# Tuning a nanobody against an archaeal sulfur carrier

The target is the molybdopterin synthase sulfur carrier subunit from Candidatus Hadarchaeia.

Target sequence: MKVKVKFIGAFRDAAGVSETEVSGVKNIRGLFDALVKNFGENLKNEMFDPKTNNLLDWVFVSLNGKTVRLPEDLDRPLQNGDVIVIYPPLAGG

Starting nanobody, numbered sequentially along the chain: QVQLQESGGGLVQAGGSLRLSCAVSGISEPMDDYYWYRQAPGKQRELVAIILDNLNTIYADSAKGRFTISRDNTKNTVYLQMDNLKPEDTAVYYCNADKDDVEYWGQGTQVTVSS

Folding the sequences together gives this model.
């Protein structure tokens, strides 16, 4: 089972690539853990508060074109071929 | 020598419409993803709309319901249809795209919305 992750803006800069594939994750929480492990402190620092380990409020996520509510949807399951987009705040939002 | 060239900007009355185009030259393959940014005088550049290679779209709240991003891979071109324009939409609009982890920017096109 594989999912595709696309990184936009500061997240692309921190990850060093525009996209990656991630295997063996059950949900968005597991996906975030795998991304931090694979891409290290640069990505971790763009996504998480280093003192609390809480997700920063400027991290937005789309799953197959639909908004993901965070932290409420962290346990939302993922399926093979899912496309996740991690993006910064957009104009007016 | 991949180049992105925006067109379609100009002066329009509030409530009017414009269609921006951004043509990619110097490469025959389609881009992966396209982005429209804008920058008003004295403000930071802000992301307005995204269209992915799978055609999924993401819009800023300020753009939802008024702007539509689309792409034509046979012409290597991305579009931004802007309807019901407001003076707050006045900015230079930039096309941005990526291909194989390489990022490309256009030079921008001015949109001016008068009241």
């Amino acid at each position: 089972m594989k999912v595709k992750v696309k990184f936009i803006g500061a997240f692309r800069d921190a990850a060093g690539v525009s996209e990656t594939e991630v295997s063996g994750v059950k949900n968005i929480r597991g996906l975030f853990d795998a991304l931090v492990k694979n891409f290290g402190e640069n990505l971790k620092n763009e996504m998480f508060d280093p003192k609390t380990n809480n997700l920063l409020d400027w991290v937005f996520v789309s799953l197959n074109g639909k908004t993901v509510r965070l932290p409420e949807d962290l346990d939302r399951p993922l399926q093979n071929g899912d496309v996740i987009v991690i993006y910064p705040p957009l104009a007016g939002g | 020598q991949v180049q992105l060239q925006e067109s379609g900007g100009g002066l329009v009355q509030a409530g009017g419409s414009l269609r921006l185009s951004c043509a990619v030259s110097g490469i025959s393959e389609p881009m992966d993803d396209y982005y429209w940014y804008r920058q008003a005088p004295g403000k930071q550049r802000e992301l307005v709309a995204i269209i992915l290679d799978n055609l999924n779209t993401i819009y800023a709240d300020s753009a939802k319901g008024r702007f539509t991003i689309s792409r034509d891979n046979t012409k290597n071109t991305v579009y931004l249809q802007m309807d019901n324009l407001k003076p707050e939409d006045t900015a230079v609009y930039y096309c941005n795209a990526d291909k194989d982890d390489v990022e490309y920017w256009g030079q921008g096109t001015q949109v001016t919305v008068s009241s």

All structures and binding outcomes here are predictions from modeled interfaces, not measurements.

## The target's strands and their nanobody partners

The first variant changes Ile58 to Met in the nanobody's CDR2, where isoleucine rests against the target's Val85 and Tyr87. Predicted affinity is lower, so the starting design remains the template, the best design so far. No reliable pose emerges for the variant. A compact, branched side chain may suit this hydrophobic strand surface better than flexible methionine.

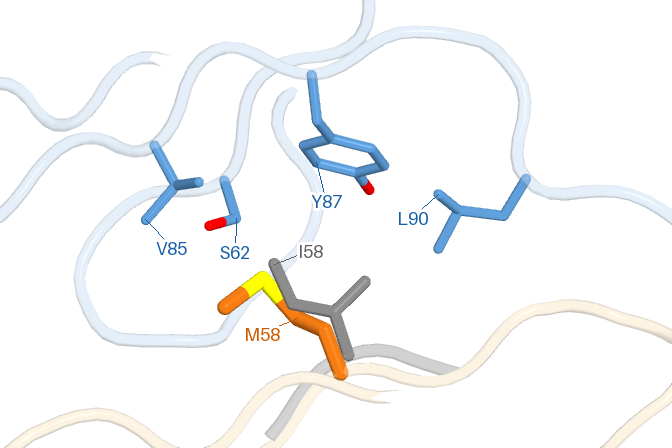
Ile58 to Met, with the old side chain in gray, the new one in orange and the target's Ser62, Val85, Tyr87 and Leu90 in blue. Dashes in these pictures mark polar contacts in a single prediction; the description keeps to bonds found in a majority of the models.

In CDR3, Asp101 lies against the target's Val17 and hydrogen bonds to Ser18, including its backbone. Changing Asp101 to Ser is predicted to be beneficial, and this variant becomes the template. Serine makes the same contacts, so they don't explain the gain. One possibility is that a neutral hydroxyl is more comfortable than a carboxylate near the target's Glu19.

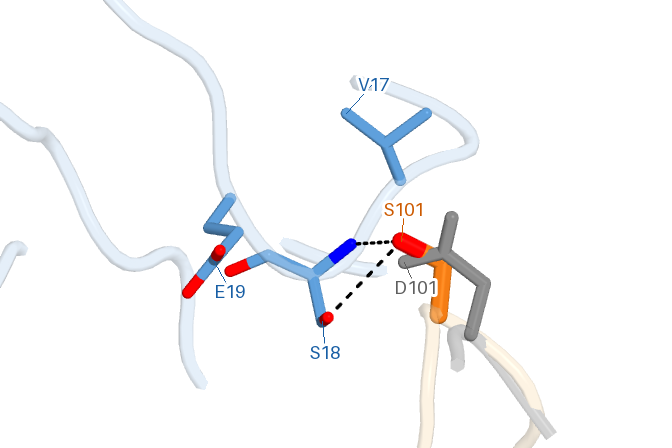
Asp101 to Ser beside the target's Val17, Ser18 and Glu19.

Next comes Asp33 to Gln in CDR1, where aspartate touches the target's Lys6 and forms a salt bridge with it. The edit is predicted to stabilize the complex and is carried forward. Glutamine still packs against Lys6 and now hydrogen bonds to it, although the nanobody's Asp32 ends up near the like-charged Glu19 of the target. Perhaps a neutral partner is enough for Lys6, and shedding a charge helps on a rather acidic nanobody surface.

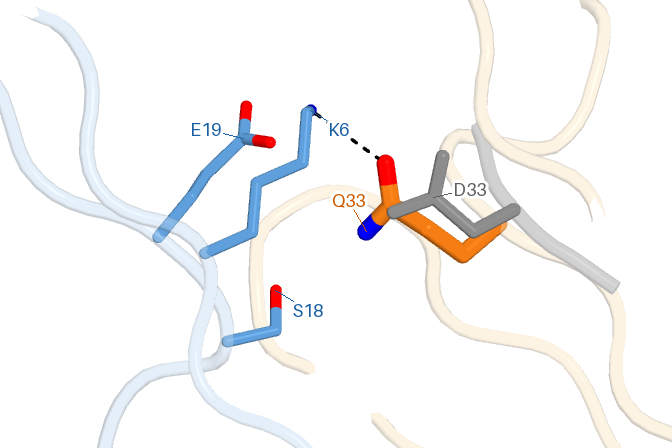
Asp33 to Gln with the target's Lys6, Ser18 and Glu19.

## CDR3 and the target's helical arginine

The nanobody's Asp98 forms a salt bridge with the target's Arg12 and packs against both Arg12 and Ser18. With Asp98 to Tyr, predicted affinity is much lower, and the model cannot place the nanobody with confidence. Losing the negative charge is a likely cause, and the bulky ring may add crowding.

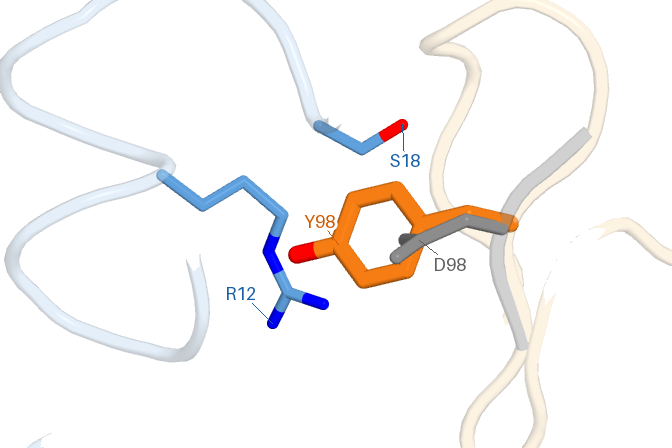
Asp98 to Tyr, overlaid on the template's pose, with the target's Arg12 and Ser18.

Glu103, also in CDR3, packs against the target's Arg12 and pairs with its charge, while sitting close to the target's acidic Asp13. Shortening Glu103 to Asp gives a variant that is inferior by the score. Aspartate keeps the salt bridge and packing and avoids Asp13, but the nanobody's Tyr35 loses a hydrogen bond to Arg12, and its Asp98 no longer packs there. Charge alone is evidently not enough, and the shorter side chain may cover this patch less well.

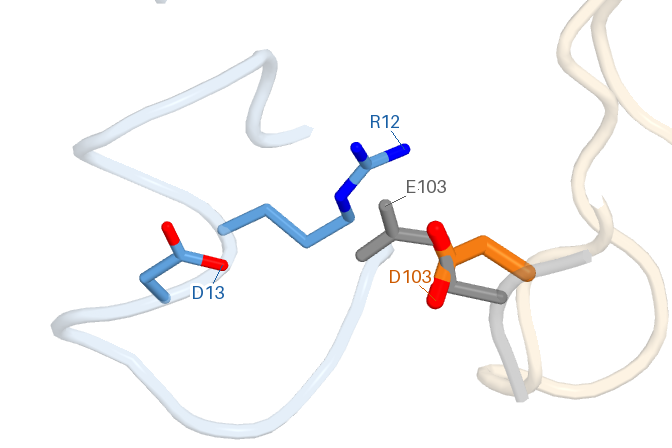
Glu103 to Asp near the target's Arg12 and Asp13.

Changing the nanobody's Asp98 to Arg reverses the charge of a residue that bridges to the target's Arg12 and touches Ser18. The predicted effect is strongly negative. There is no trustworthy pose to inspect, but two arginines facing each other would be expected to repel.

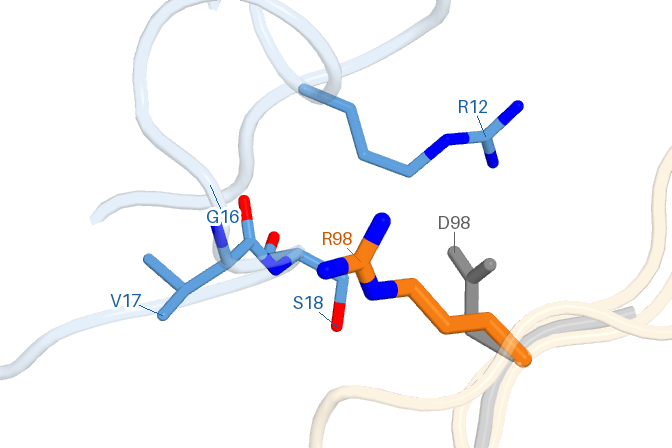
Asp98 to Arg, overlaid on the template's pose, with the target's Arg12, Gly16, Val17 and Ser18.

## The rim near the target's tail

Tyr59 in CDR2 only grazes the target's Leu90. The edit Tyr59 to Arg is predicted to be highly deleterious, and the binding mode becomes uncertain. So slight a contact doesn't account for this. The tyrosine may support the nanobody's own structure beside Ile58 and Ala60, which both touch the target.

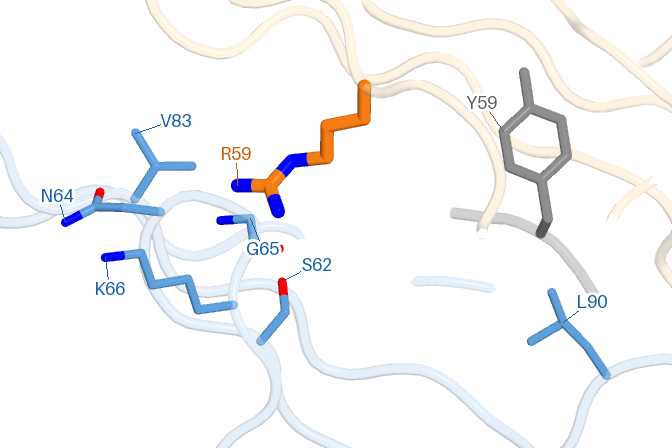
Tyr59 to Arg, overlaid on the template's pose, with the target's Ser62, Asn64, Gly65, Lys66, Val83 and Leu90.

## From the target's helix into the following loop

The nanobody's Ser101 touches the target's Val17 and hydrogen bonds to the backbone of Ser18. Ser101 to Ala, which removes just the hydroxyl, is predicted to destabilize the complex greatly. The model finds no convincing pose. Serine and aspartate can both hydrogen bond through their side chains and alanine cannot, which suggests that this loop needs a polar partner.

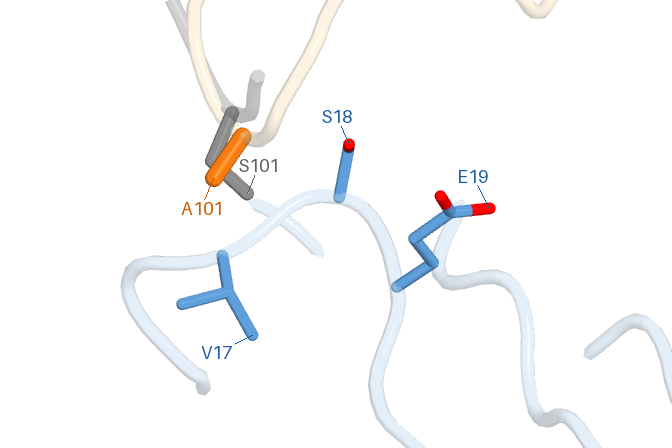
Ser101 to Ala beside the target's Val17, Ser18 and Glu19.

The next variant changes the nanobody's Glu103 to Trp, replacing the acid that pairs with the target's Arg12 and lies near Asp13. Predicted affinity is much higher, and this becomes the template. Tryptophan packs against Arg12 and reaches the target's Gly16 and Val17. The salt bridge is gone, as are the hydrogen bond from the nanobody's Tyr35 to Arg12 and the packing of its Asp98 there. The broad indole probably more than repays these losses by covering the arginine and the adjoining loop, with no charge to repel Asp13.

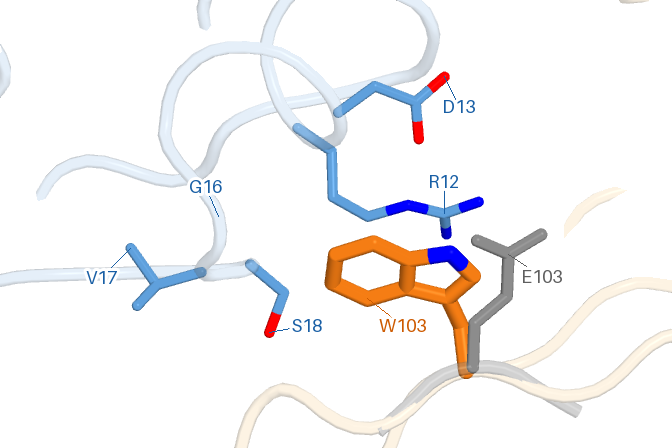
Glu103 to Trp with the target's Arg12, Asp13, Gly16, Val17 and Ser18.

Trp103 to Tyr puts a smaller aromatic where the nanobody's indole spans the target's Arg12, Gly16 and Val17. This variant is far inferior by the score. Tyrosine touches Arg12 and Ser18 but misses Gly16 and Val17. The nanobody's Ser101 loses its hydrogen bonds to Ser18 and its Leu47 leaves the target's Pro88, while its Leu52 gains contact with the target's Val85. The single ring seems to settle differently and shift the wider interface.

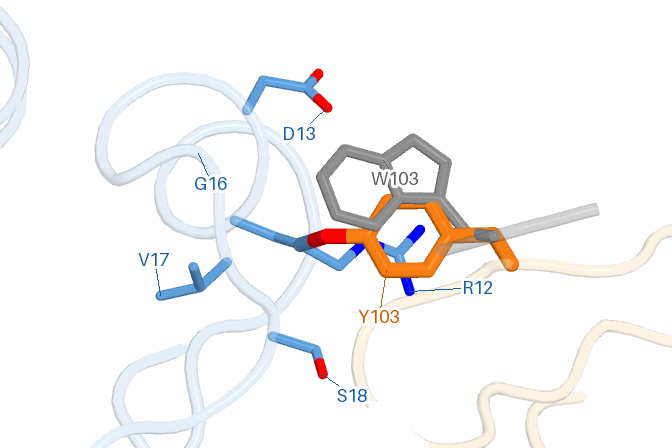
Trp103 to Tyr with the target's Arg12, Asp13, Gly16, Val17 and Ser18.

Asn96 in CDR3 hydrogen bonds to the target's Arg12. For Asn96 to Arg, the predicted effect is severely negative, and no dependable pose is found. A long, positive side chain probably both crowds and repels the arginine that asparagine accommodates.

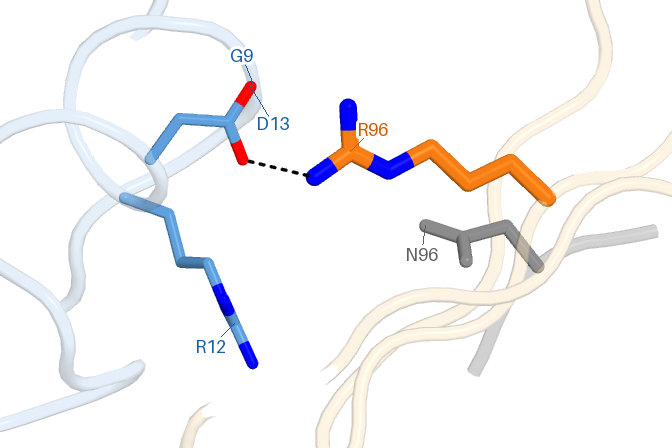
Asn96 to Arg near the target's Gly9, Arg12 and Asp13.

Changing the nanobody's Asp98 to Asn preserves the shape that touches the target's Ser18 but neutralizes the charge paired with Arg12. Predicted affinity is far lower, with no well-defined pose. Since even this close mimic fares poorly, like tyrosine and arginine, the negative charge is probably what matters here.

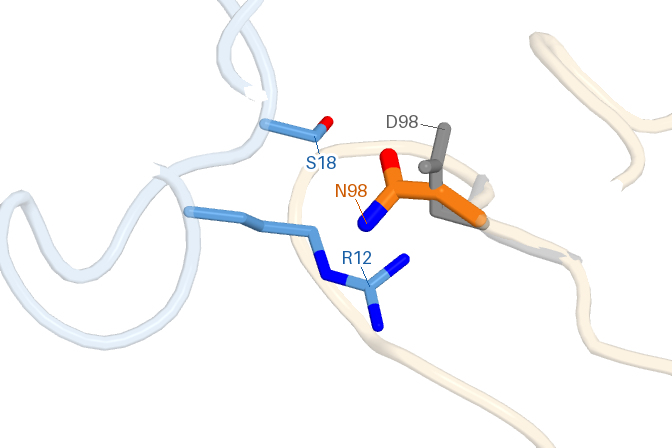
Asp98 to Asn, overlaid on the template's pose, with the target's Arg12 and Ser18.

## CDR2 across the target's sheet

The nanobody's Leu52 lies against the target's Lys6. Removing its side chain with Leu52 to Gly is predicted to destabilize the complex severely, and the model settles on no clear arrangement. Leucine likely shields the lysine's hydrocarbon stem, whereas glycine would leave a gap and could loosen CDR2.

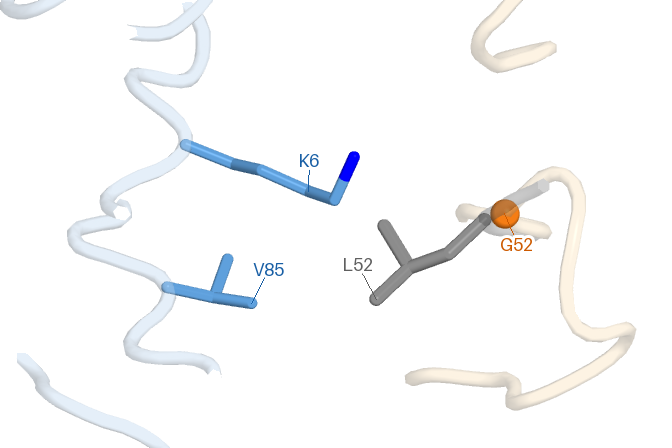
Leu52 to Gly, overlaid on the template's pose, with the target's Lys6 and Val85.

Ile58 to Tyr places a ring at the nanobody position that packs against the target's Val85 and Tyr87. The edit is predicted to be strongly deleterious and yields no credible pose. Together with the methionine result, this suggests a snug site that fits isoleucine better than longer side chains.

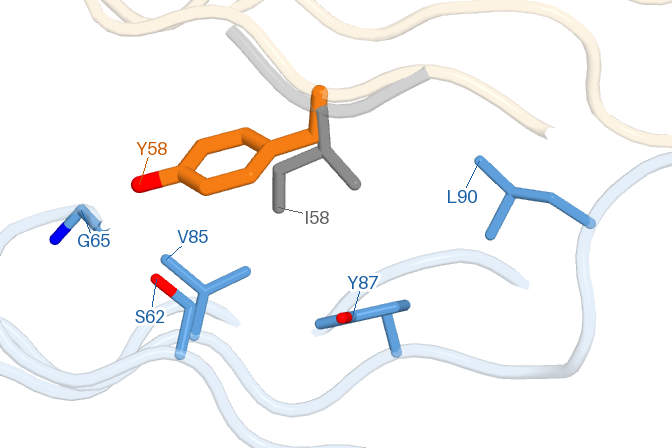
Ile58 to Tyr, overlaid on the template's pose, with the target's Ser62, Gly65, Val85, Tyr87 and Leu90.

## CDR3 along the target's loop

Ser101 to Asp restores the nanobody's original residue where serine touches the target's Val17 and hydrogen bonds to Ser18 and its backbone. Predicted affinity is lower. Aspartate makes all the same contacts, so again they offer no explanation. The preference for serine holds with Gln33 and Trp103 present, consistent with a cost for negative charge here.

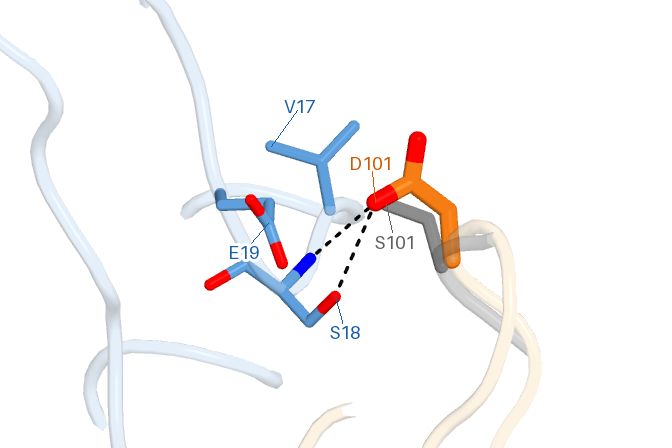
Ser101 to Asp beside the target's Val17, Ser18 and Glu19.

The nanobody's Trp103 covers the target's Arg12, Gly16 and Val17. Changing Trp103 to Phe has a large negative predicted effect and leaves the pose unresolved. Neither phenylalanine nor tyrosine stands in for tryptophan, so the size and shape of the indole seem to count for more than aromatic character alone.

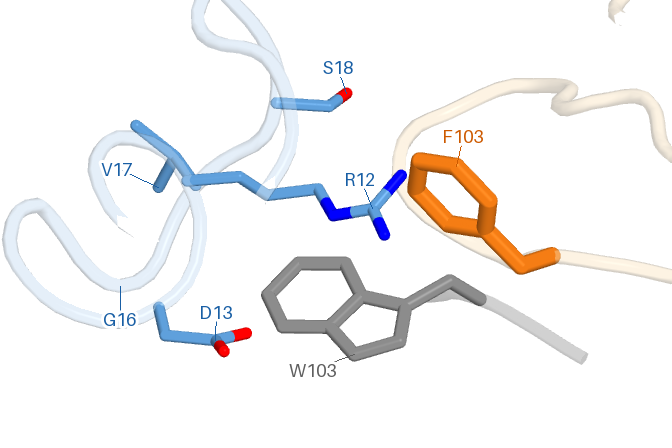
Trp103 to Phe with the target's Arg12, Asp13, Gly16, Val17 and Ser18.

## What this target wants from a binder

The best design combines Asp33 to Gln, Asp101 to Ser and Glu103 to Trp. Its predicted affinity is much higher than the starting nanobody's, and its interface is modeled with confidence.

Final nanobody: QVQLQESGGGLVQAGGSLRLSCAVSGISEPMDQYYWYRQAPGKQRELVAIILDNLNTIYADSAKGRFTISRDNTKNTVYLQMDNLKPEDTAVYYCNADKDSVWYWGQGTQVTVSS

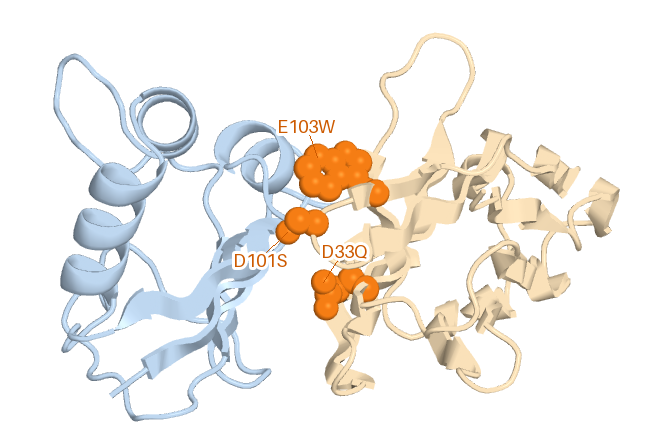
The final complex, with the target in pale blue, the nanobody in pale orange and the side chains that differ from the start as orange spheres.

Around the target's Arg12, the predictions favor a division of labor in CDR3: Asp98 supplies a negative charge, Asn96 a hydrogen bond, and Trp103 a broad surface reaching Gly16 and Val17. Beside the target's Ser18, they favor a small, neutral hydrogen bonder, Ser101.

On the target's sheet, the favored partners for Lys6 are the nanobody's neutral Gln33 and hydrophobic Leu52, while its Ile58 suits Val85 and Tyr87. Other modeled contacts went untested. The nanobody's Asp53 pairs with Lys6, its Tyr35 and Ile50 cover the target's Ile8, and its framework residues Glu46, Leu47, Ala60 and Ser62 hold the target's tail at Pro88, Leu90 and Ala91.

The predictions argue against positive charge facing the target's Arg12 and, in the nanobody, against neutralizing Asp98, shrinking Trp103, stripping the side chain of Leu52 or the hydroxyl of Ser101, lengthening Ile58, or swapping Tyr59 for arginine. All three retained edits replace an acid with a neutral residue, yet Asp98 tolerates none of the replacements tried, so each charge needs judging in its own setting.